# A nanobody interface with RraB, mutation by mutation

The target is the ribonuclease E inhibitor RraB from Ruegeria.

Target sequence: MKSETYTEPSEALIAENAIIFQRFEENGVDLRQKLSFEFTIEFPSKQDAEAFVDQARALMRSIEADHRLGKSDATLFCDEDEESVDVTYSVSAKAEVRLISMIEQTLGNLAADHGGSECFWEFPDPANAELSVNSVEELKR

Starting nanobody, numbered sequentially rather than by an antibody scheme: QVQLQESGGGLVQPGGSLRLSCAASGTSRPIFSAGWYRQAPGKERELVASIRGYRRINYAESVEGRFTISRDNVKNTLYLQMNSLKPEDTAMYYCRDFLYLSWGQGTQVTVSS

Every structure and every effect on binding described here is calculated, not measured.

## CDR1 and CDR2 against the target's strands and helices

The first mutant combines F32→E in CDR1 with R56→Y in CDR2, and is predicted to weaken binding greatly. In the parent, meaning the best design so far, binder F32 rests against target T40 and F120, and binder R56 lies against target F77. The mutant cannot be placed reliably, so its contacts are unknown. Putting a charge where an aromatic ring meets another ring is a plausible cost, but either mutation could be responsible.

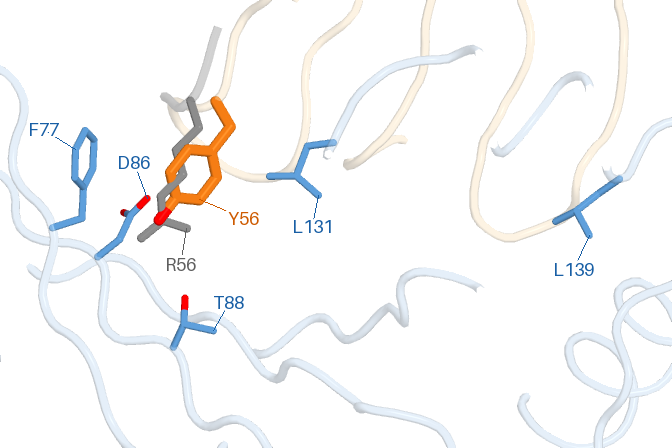
R56→Y near target F77, D86 and T88, with the old side chain gray, the new one orange and target residues blue. In every panel, a dashed line is a polar contact in that particular model; a bond that most other predictions lack is treated as absent in the text.

Pairing R29→S with Y54→R is strongly disfavored by the calculation. The parent's R29 forms salt bridges with target E16 and E104 and a hydrogen bond to N17. Its Y54 covers a patch that includes target T40, E42 and F120. Again no trustworthy pose emerges, though serine has neither the reach nor the charge to do arginine's job.

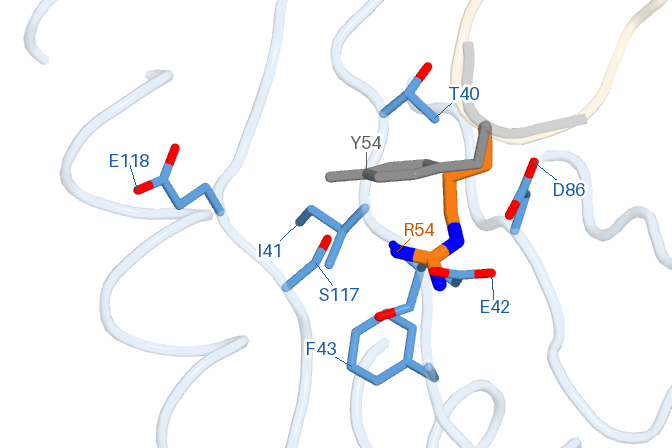
Y54→R, overlaid on the parent's pose, among target T40, E42, D86, S117 and E118.

S28→T with R52→K is predicted to weaken binding. Threonine keeps serine's hydrogen bond to target E16, but lysine only grazes target E38 and E122, both of which form salt bridges with the parent's R52. Positive charge alone seems insufficient here. Arginine's longer side chain ends in a broad guanidinium group, which may be what lets it engage both acids.

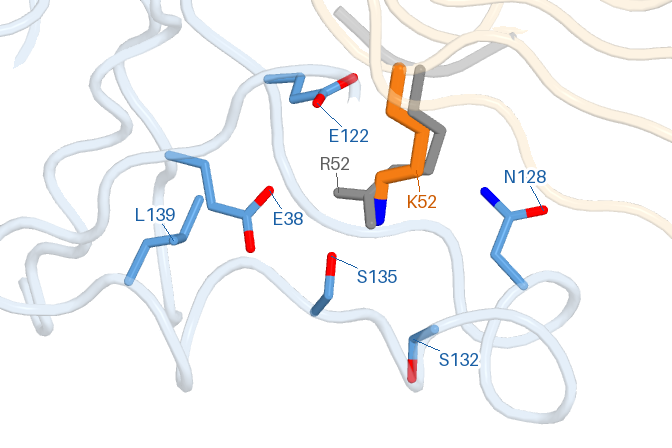
R52→K near target E38, E122 and N128.

The calculation disfavors G53→P together with S102→N. Proline touches target T40, where glycine has no lasting contact, while asparagine loses serine's hydrogen bond to target R23. The nanobody also shifts, and CDR1 gives up contacts with target E16, I20 and F120. Proline restricts a backbone that glycine leaves flexible, which may contribute to that movement.

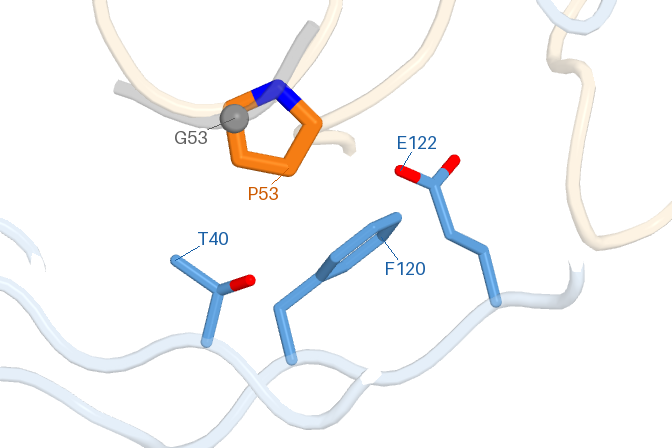
G53→P beside target T40, F120 and E122.

A mutant carrying F32→V and R96→Q is predicted to bind more weakly. Valine still reaches target F120 but no longer T40, and glutamine drops the parent's faint contact with target N128. As the pose moves, binder P30 also leaves target F120. A small hydrophobic group may be unable to fill the space the ring occupies, although this pair does not isolate position 32.

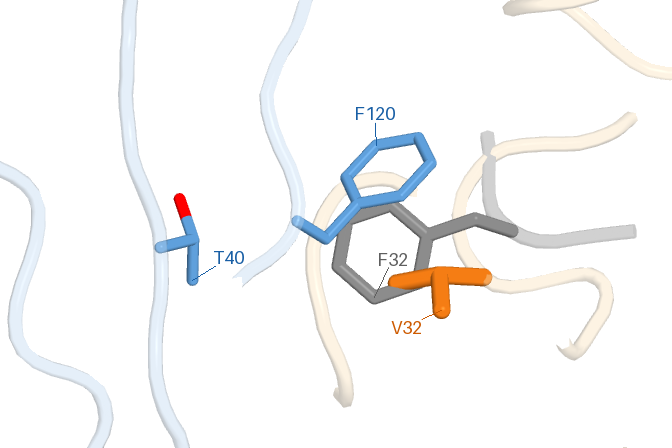
F32→V with target T40 and F120.

With R29→E and S102→I, predicted binding falls sharply. Glutamate abolishes the arginine's salt bridges and brings a negative charge close to target E16 and E118. Isoleucine lies against target R23, but its side chain cannot hydrogen-bond as serine's does. Repulsion in the acidic patch is a likely contributor, and the starting design remains the parent.

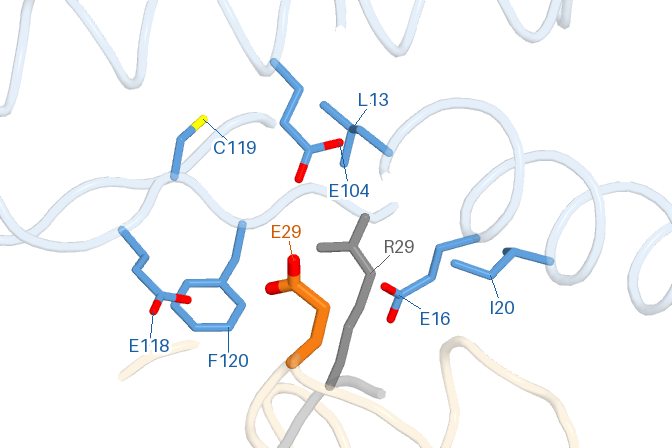
R29→E among target E16, I20, E104 and E118.

## The CDR2 tip and the flanks of CDR3

R55→I with R96→K is predicted to strengthen binding. The parent's R55 forms salt bridges with target E42, E82 and D86. Isoleucine gives these up and settles against target F77, C78, D79 and D86, while binder positions 54 and 55 gain backbone hydrogen bonds to that same D86. In CDR3, lysine finds a salt bridge with target D125.

Exposed salt bridges often yield little net energy because water solvates the separate charges well, so a closer fit may outweigh them. Either mutation could supply the gain, and both are carried into the new parent.

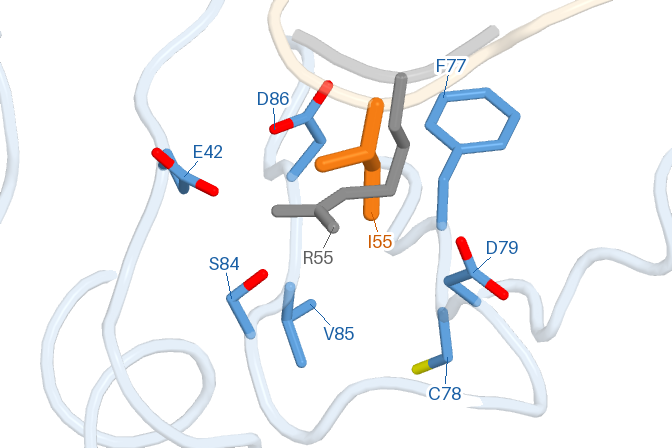
R55→I near target E42, F77, C78, D79 and D86.

On this parent, Y54→H with S102→Q is favored by the calculation. Histidine trades tyrosine's broad footprint, including hydrogen bonds to target S117 and the E118 backbone, for contact with target E42 and S84. Glutamine preserves the hydrogen bond to target R23.

The nanobody repositions: its P30 reaches target E118, its F32 reaches target E122, and its R56 hydrogen-bonds to target T40, although its I55 loses the backbone bond to target D86. The smaller ring may let its neighbors sit better, but the credit belongs to the pair. Both mutations join the parent.

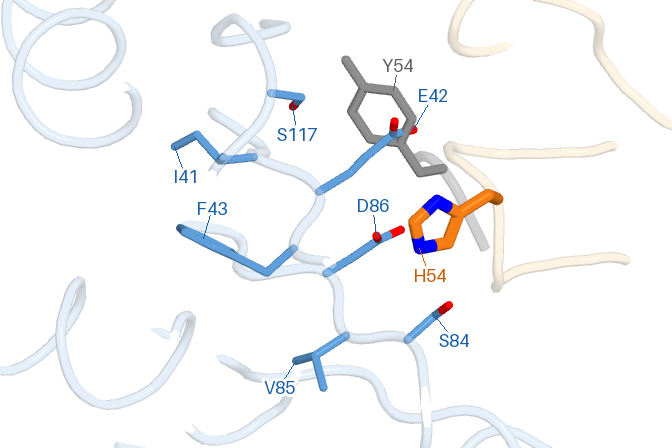
Y54→H among target E42, S84, D86 and S117.

## The acidic patches and the interface rim

Changing adjacent CDR1 residues, R29→M and P30→N, is predicted to weaken binding substantially. Methionine is long but uncharged, and keeps none of arginine's links to target E16, N17 and E104. Asparagine only skims target E118 and F120, where proline sits closely. The pose changes too, and binder R56 loses its hydrogen bonds to target T40 and T88, suggesting that a disturbance in one loop can spread to another.

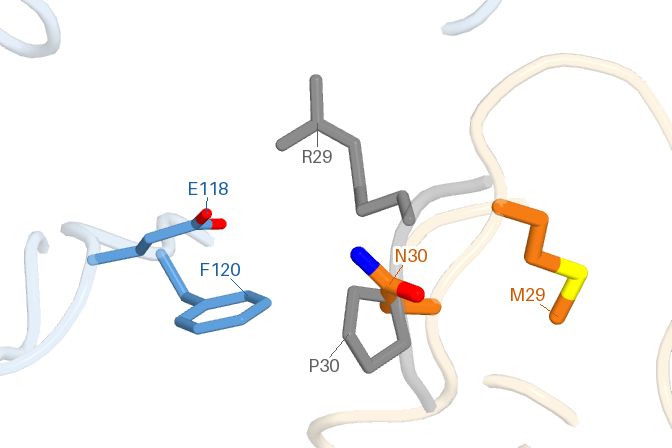
R29→M and P30→N near target E118 and F120, with the parent superimposed on the mutant's pose.

T27→I with S50→T leaves predicted binding essentially unchanged. The parent's T27 and S50 only brush target E16 and S132, respectively. Isoleucine makes no stable contact, while the new threonine meets target L131 and binder S28 regains a hydrogen bond to target E16. Added contacts at the rim evidently need not bring a gain, and the parent is retained.

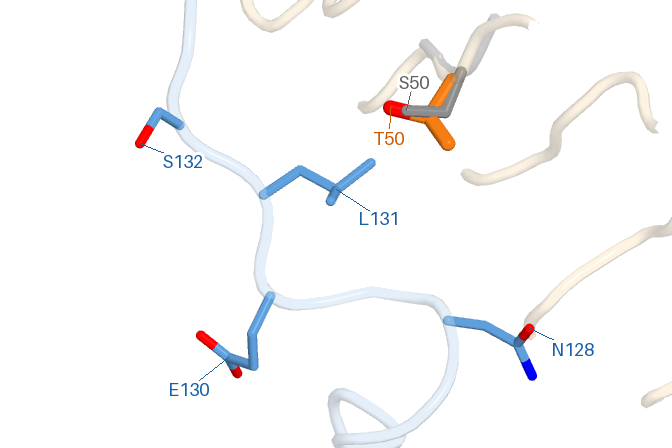
S50→T beside target N128, E130, L131 and S132.

The combination of R52→Y and Y100→M is disfavored by the calculation. Tyrosine at 52 hydrogen-bonds to target T40 and touches E122, but the salt bridges with target E38 and E122 disappear. Methionine at 100 keeps the contact with target I20 and the backbone bond to R23, while losing the hydrogen bond to target E16. Each mutation removes a polar partner from an acidic group, so either may contribute.

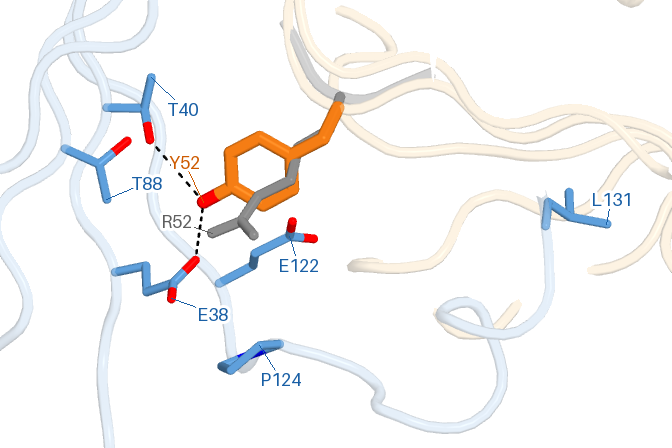
R52→Y near target E38, T40, T88 and E122.

Much weaker binding is predicted for R29→I with F98→Y. Isoleucine touches target E16 but cannot reproduce arginine's salt bridges or its hydrogen bond to target N17. Binder position 98 hardly meets the target with either ring. The lost charge pairing is the likelier explanation, consistent with the large losses in the mutants carrying serine, glutamate or methionine at 29.

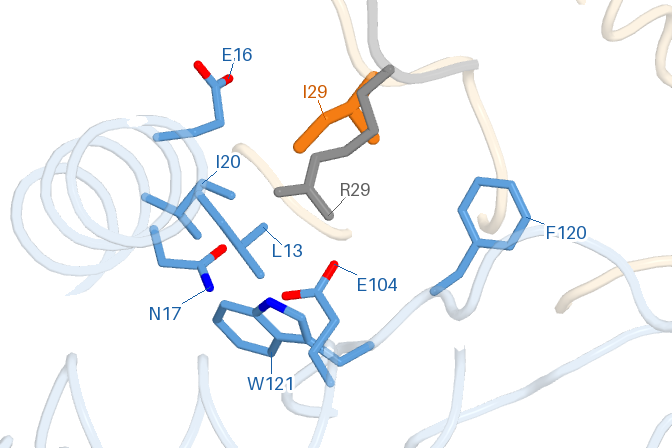
R29→I among target L13, E16, N17, I20 and E104.

S50→D with F98→Y is predicted to weaken binding. Aspartate makes only glancing contact with target L131, and tyrosine has no consistent partner. Since the old residues are peripheral too, direct contacts explain little. Elsewhere, binder P30, F32 and R56 lose their respective links to target E118, E122 and T40, so the cost may be indirect.

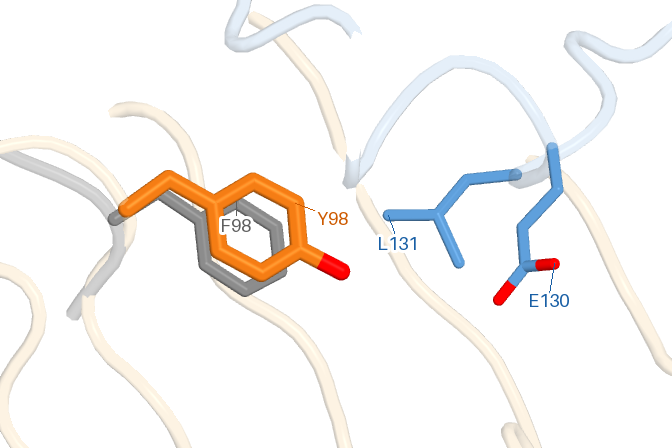
F98→Y near target E130 and L131.

## CDR3 along the helix

The calculation is indifferent to F98→N with L101→Q. Binder position 98 stays marginal. Glutamine at 101 holds leucine's contacts with target F24 and N27, though not those with R23, and binder T27 gains a hydrogen bond to target E16. This edge seems able to accept polar side chains in place of hydrophobic ones, but neither mutation is carried forward.

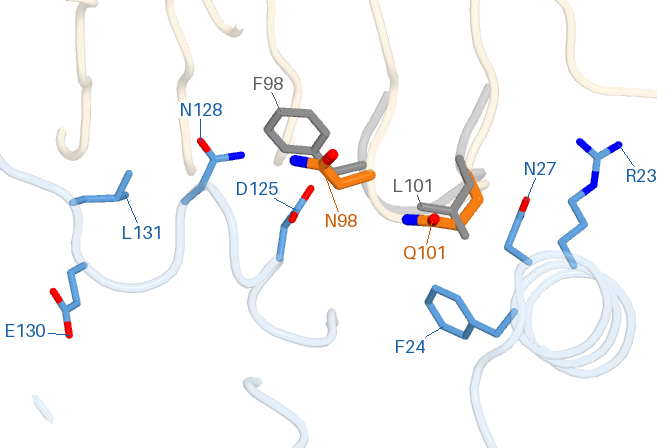
L101→Q and F98→N with target R23, F24, N27 and N128.

## CDR2 across the strands

R56→V with I57→L has little effect on predicted binding. Valine loses arginine's hydrogen bonds to target T40 and T88 and its contact with F77, while position 57 goes from a faint contact to none that persists. In the shifted pose, binder S28 hydrogen-bonds to target E16 and binder R29 meets target F120. These gains may offset the losses, so even a well-connected residue can be replaceable. The parent stays.

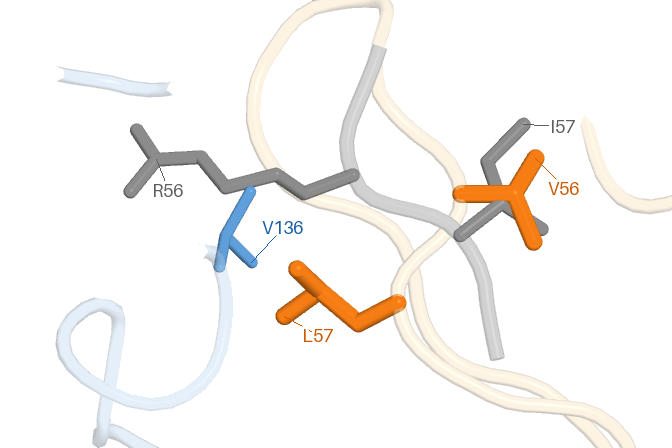
R56→V and I57→L with target V136, the parent overlaid on the mutant's pose.

Together, R52→I and I55→M are disfavored by the calculation. Isoleucine at 52 scarcely reaches target E122 and cannot form either of arginine's salt bridges. Methionine at 55 covers much the same ground as before, including target C78, V85 and D86. Position 52 is therefore the more probable source of the loss, in line with the lysine and tyrosine mutants.

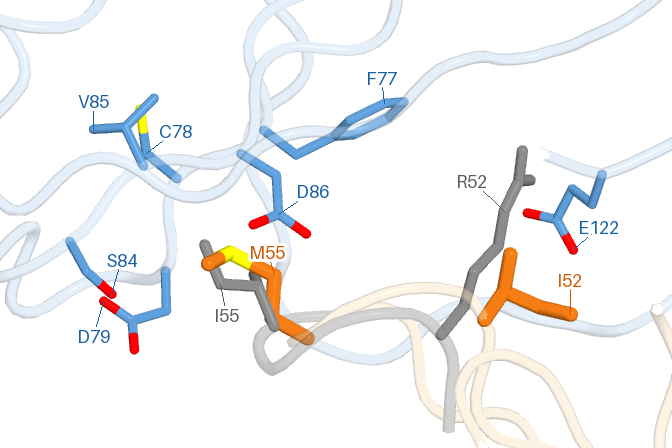
I55→M and R52→I with target F77, C78, V85, D86 and E122.

H54→Y with I55→R restores the starting CDR2 and is predicted to weaken binding. Tyrosine recovers its hydrogen bonds to target S117 and E118, and arginine its salt bridges with target E42 and D86. However, the pose shifts, and binder P30, F32 and R56 lose their links to target E118, E122 and T40. Because binder K96 and Q102 stay in place, this comparison supports H54 and I55 as a pair, perhaps through how they seat the whole nanobody.

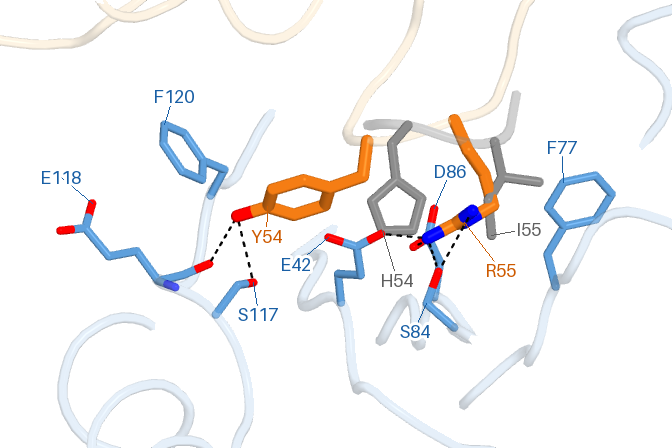
I55→R and H54→Y among target E42, F77, D86, S117 and F120.

## The interface as a whole

The best design carries Y54→H, R55→I, R96→K and S102→Q. The calculation favors it strongly over the start, with moderate confidence in the modelled interface.

Final sequence: QVQLQESGGGLVQPGGSLRLSCAASGTSRPIFSAGWYRQAPGKERELVASIRGHIRINYAESVEGRFTISRDNVKNTLYLQMNSLKPEDTAMYYCKDFLYLQWGQGTQVTVSS

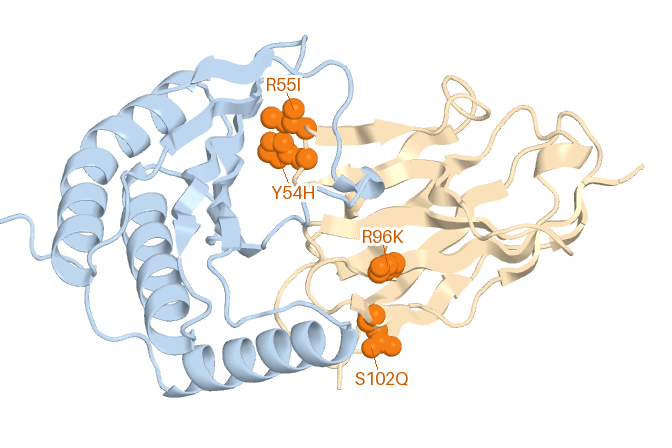
The final complex, with the target pale blue, the binder pale orange and side chains that differ from the start as orange spheres.

Against this acidic surface, the predictions favor arginine at two binder positions: 29, facing target E16, N17 and E104, and 52, facing target E38 and E122. Every mutant replacing either fares worse, and much worse for 29, although each also carries a second mutation. Between these patches, the predictions appear to favor keeping the binder's aromatic F32 against target T40 and F120.

Not every acid calls for a positive partner. At the CDR2 tip, compact H54 and hydrophobic I55 are together preferred over tyrosine and arginine. In CDR3, the favored model sets the bulky L99, Y100 and L101 along the target helix bearing I20, R23 and F24, with a hydrogen-bonding side chain at 102 for target R23. The role of binder K96 is uncertain, since its salt bridge does not persist in the final model. Binder positions 27, 50, 56, 57, 98 and 101 tolerate at least some substitutions.

The predictions argue against acidic or neutral residues at 29, replacing arginine at 52 even with lysine, and a small or charged residue at 32. More tentatively, they disfavor proline at 53 and aspartate at 50. What they favor is a binder that keeps both arginines paired with their acids while CDR1 and CDR2 sit together on the target's strands.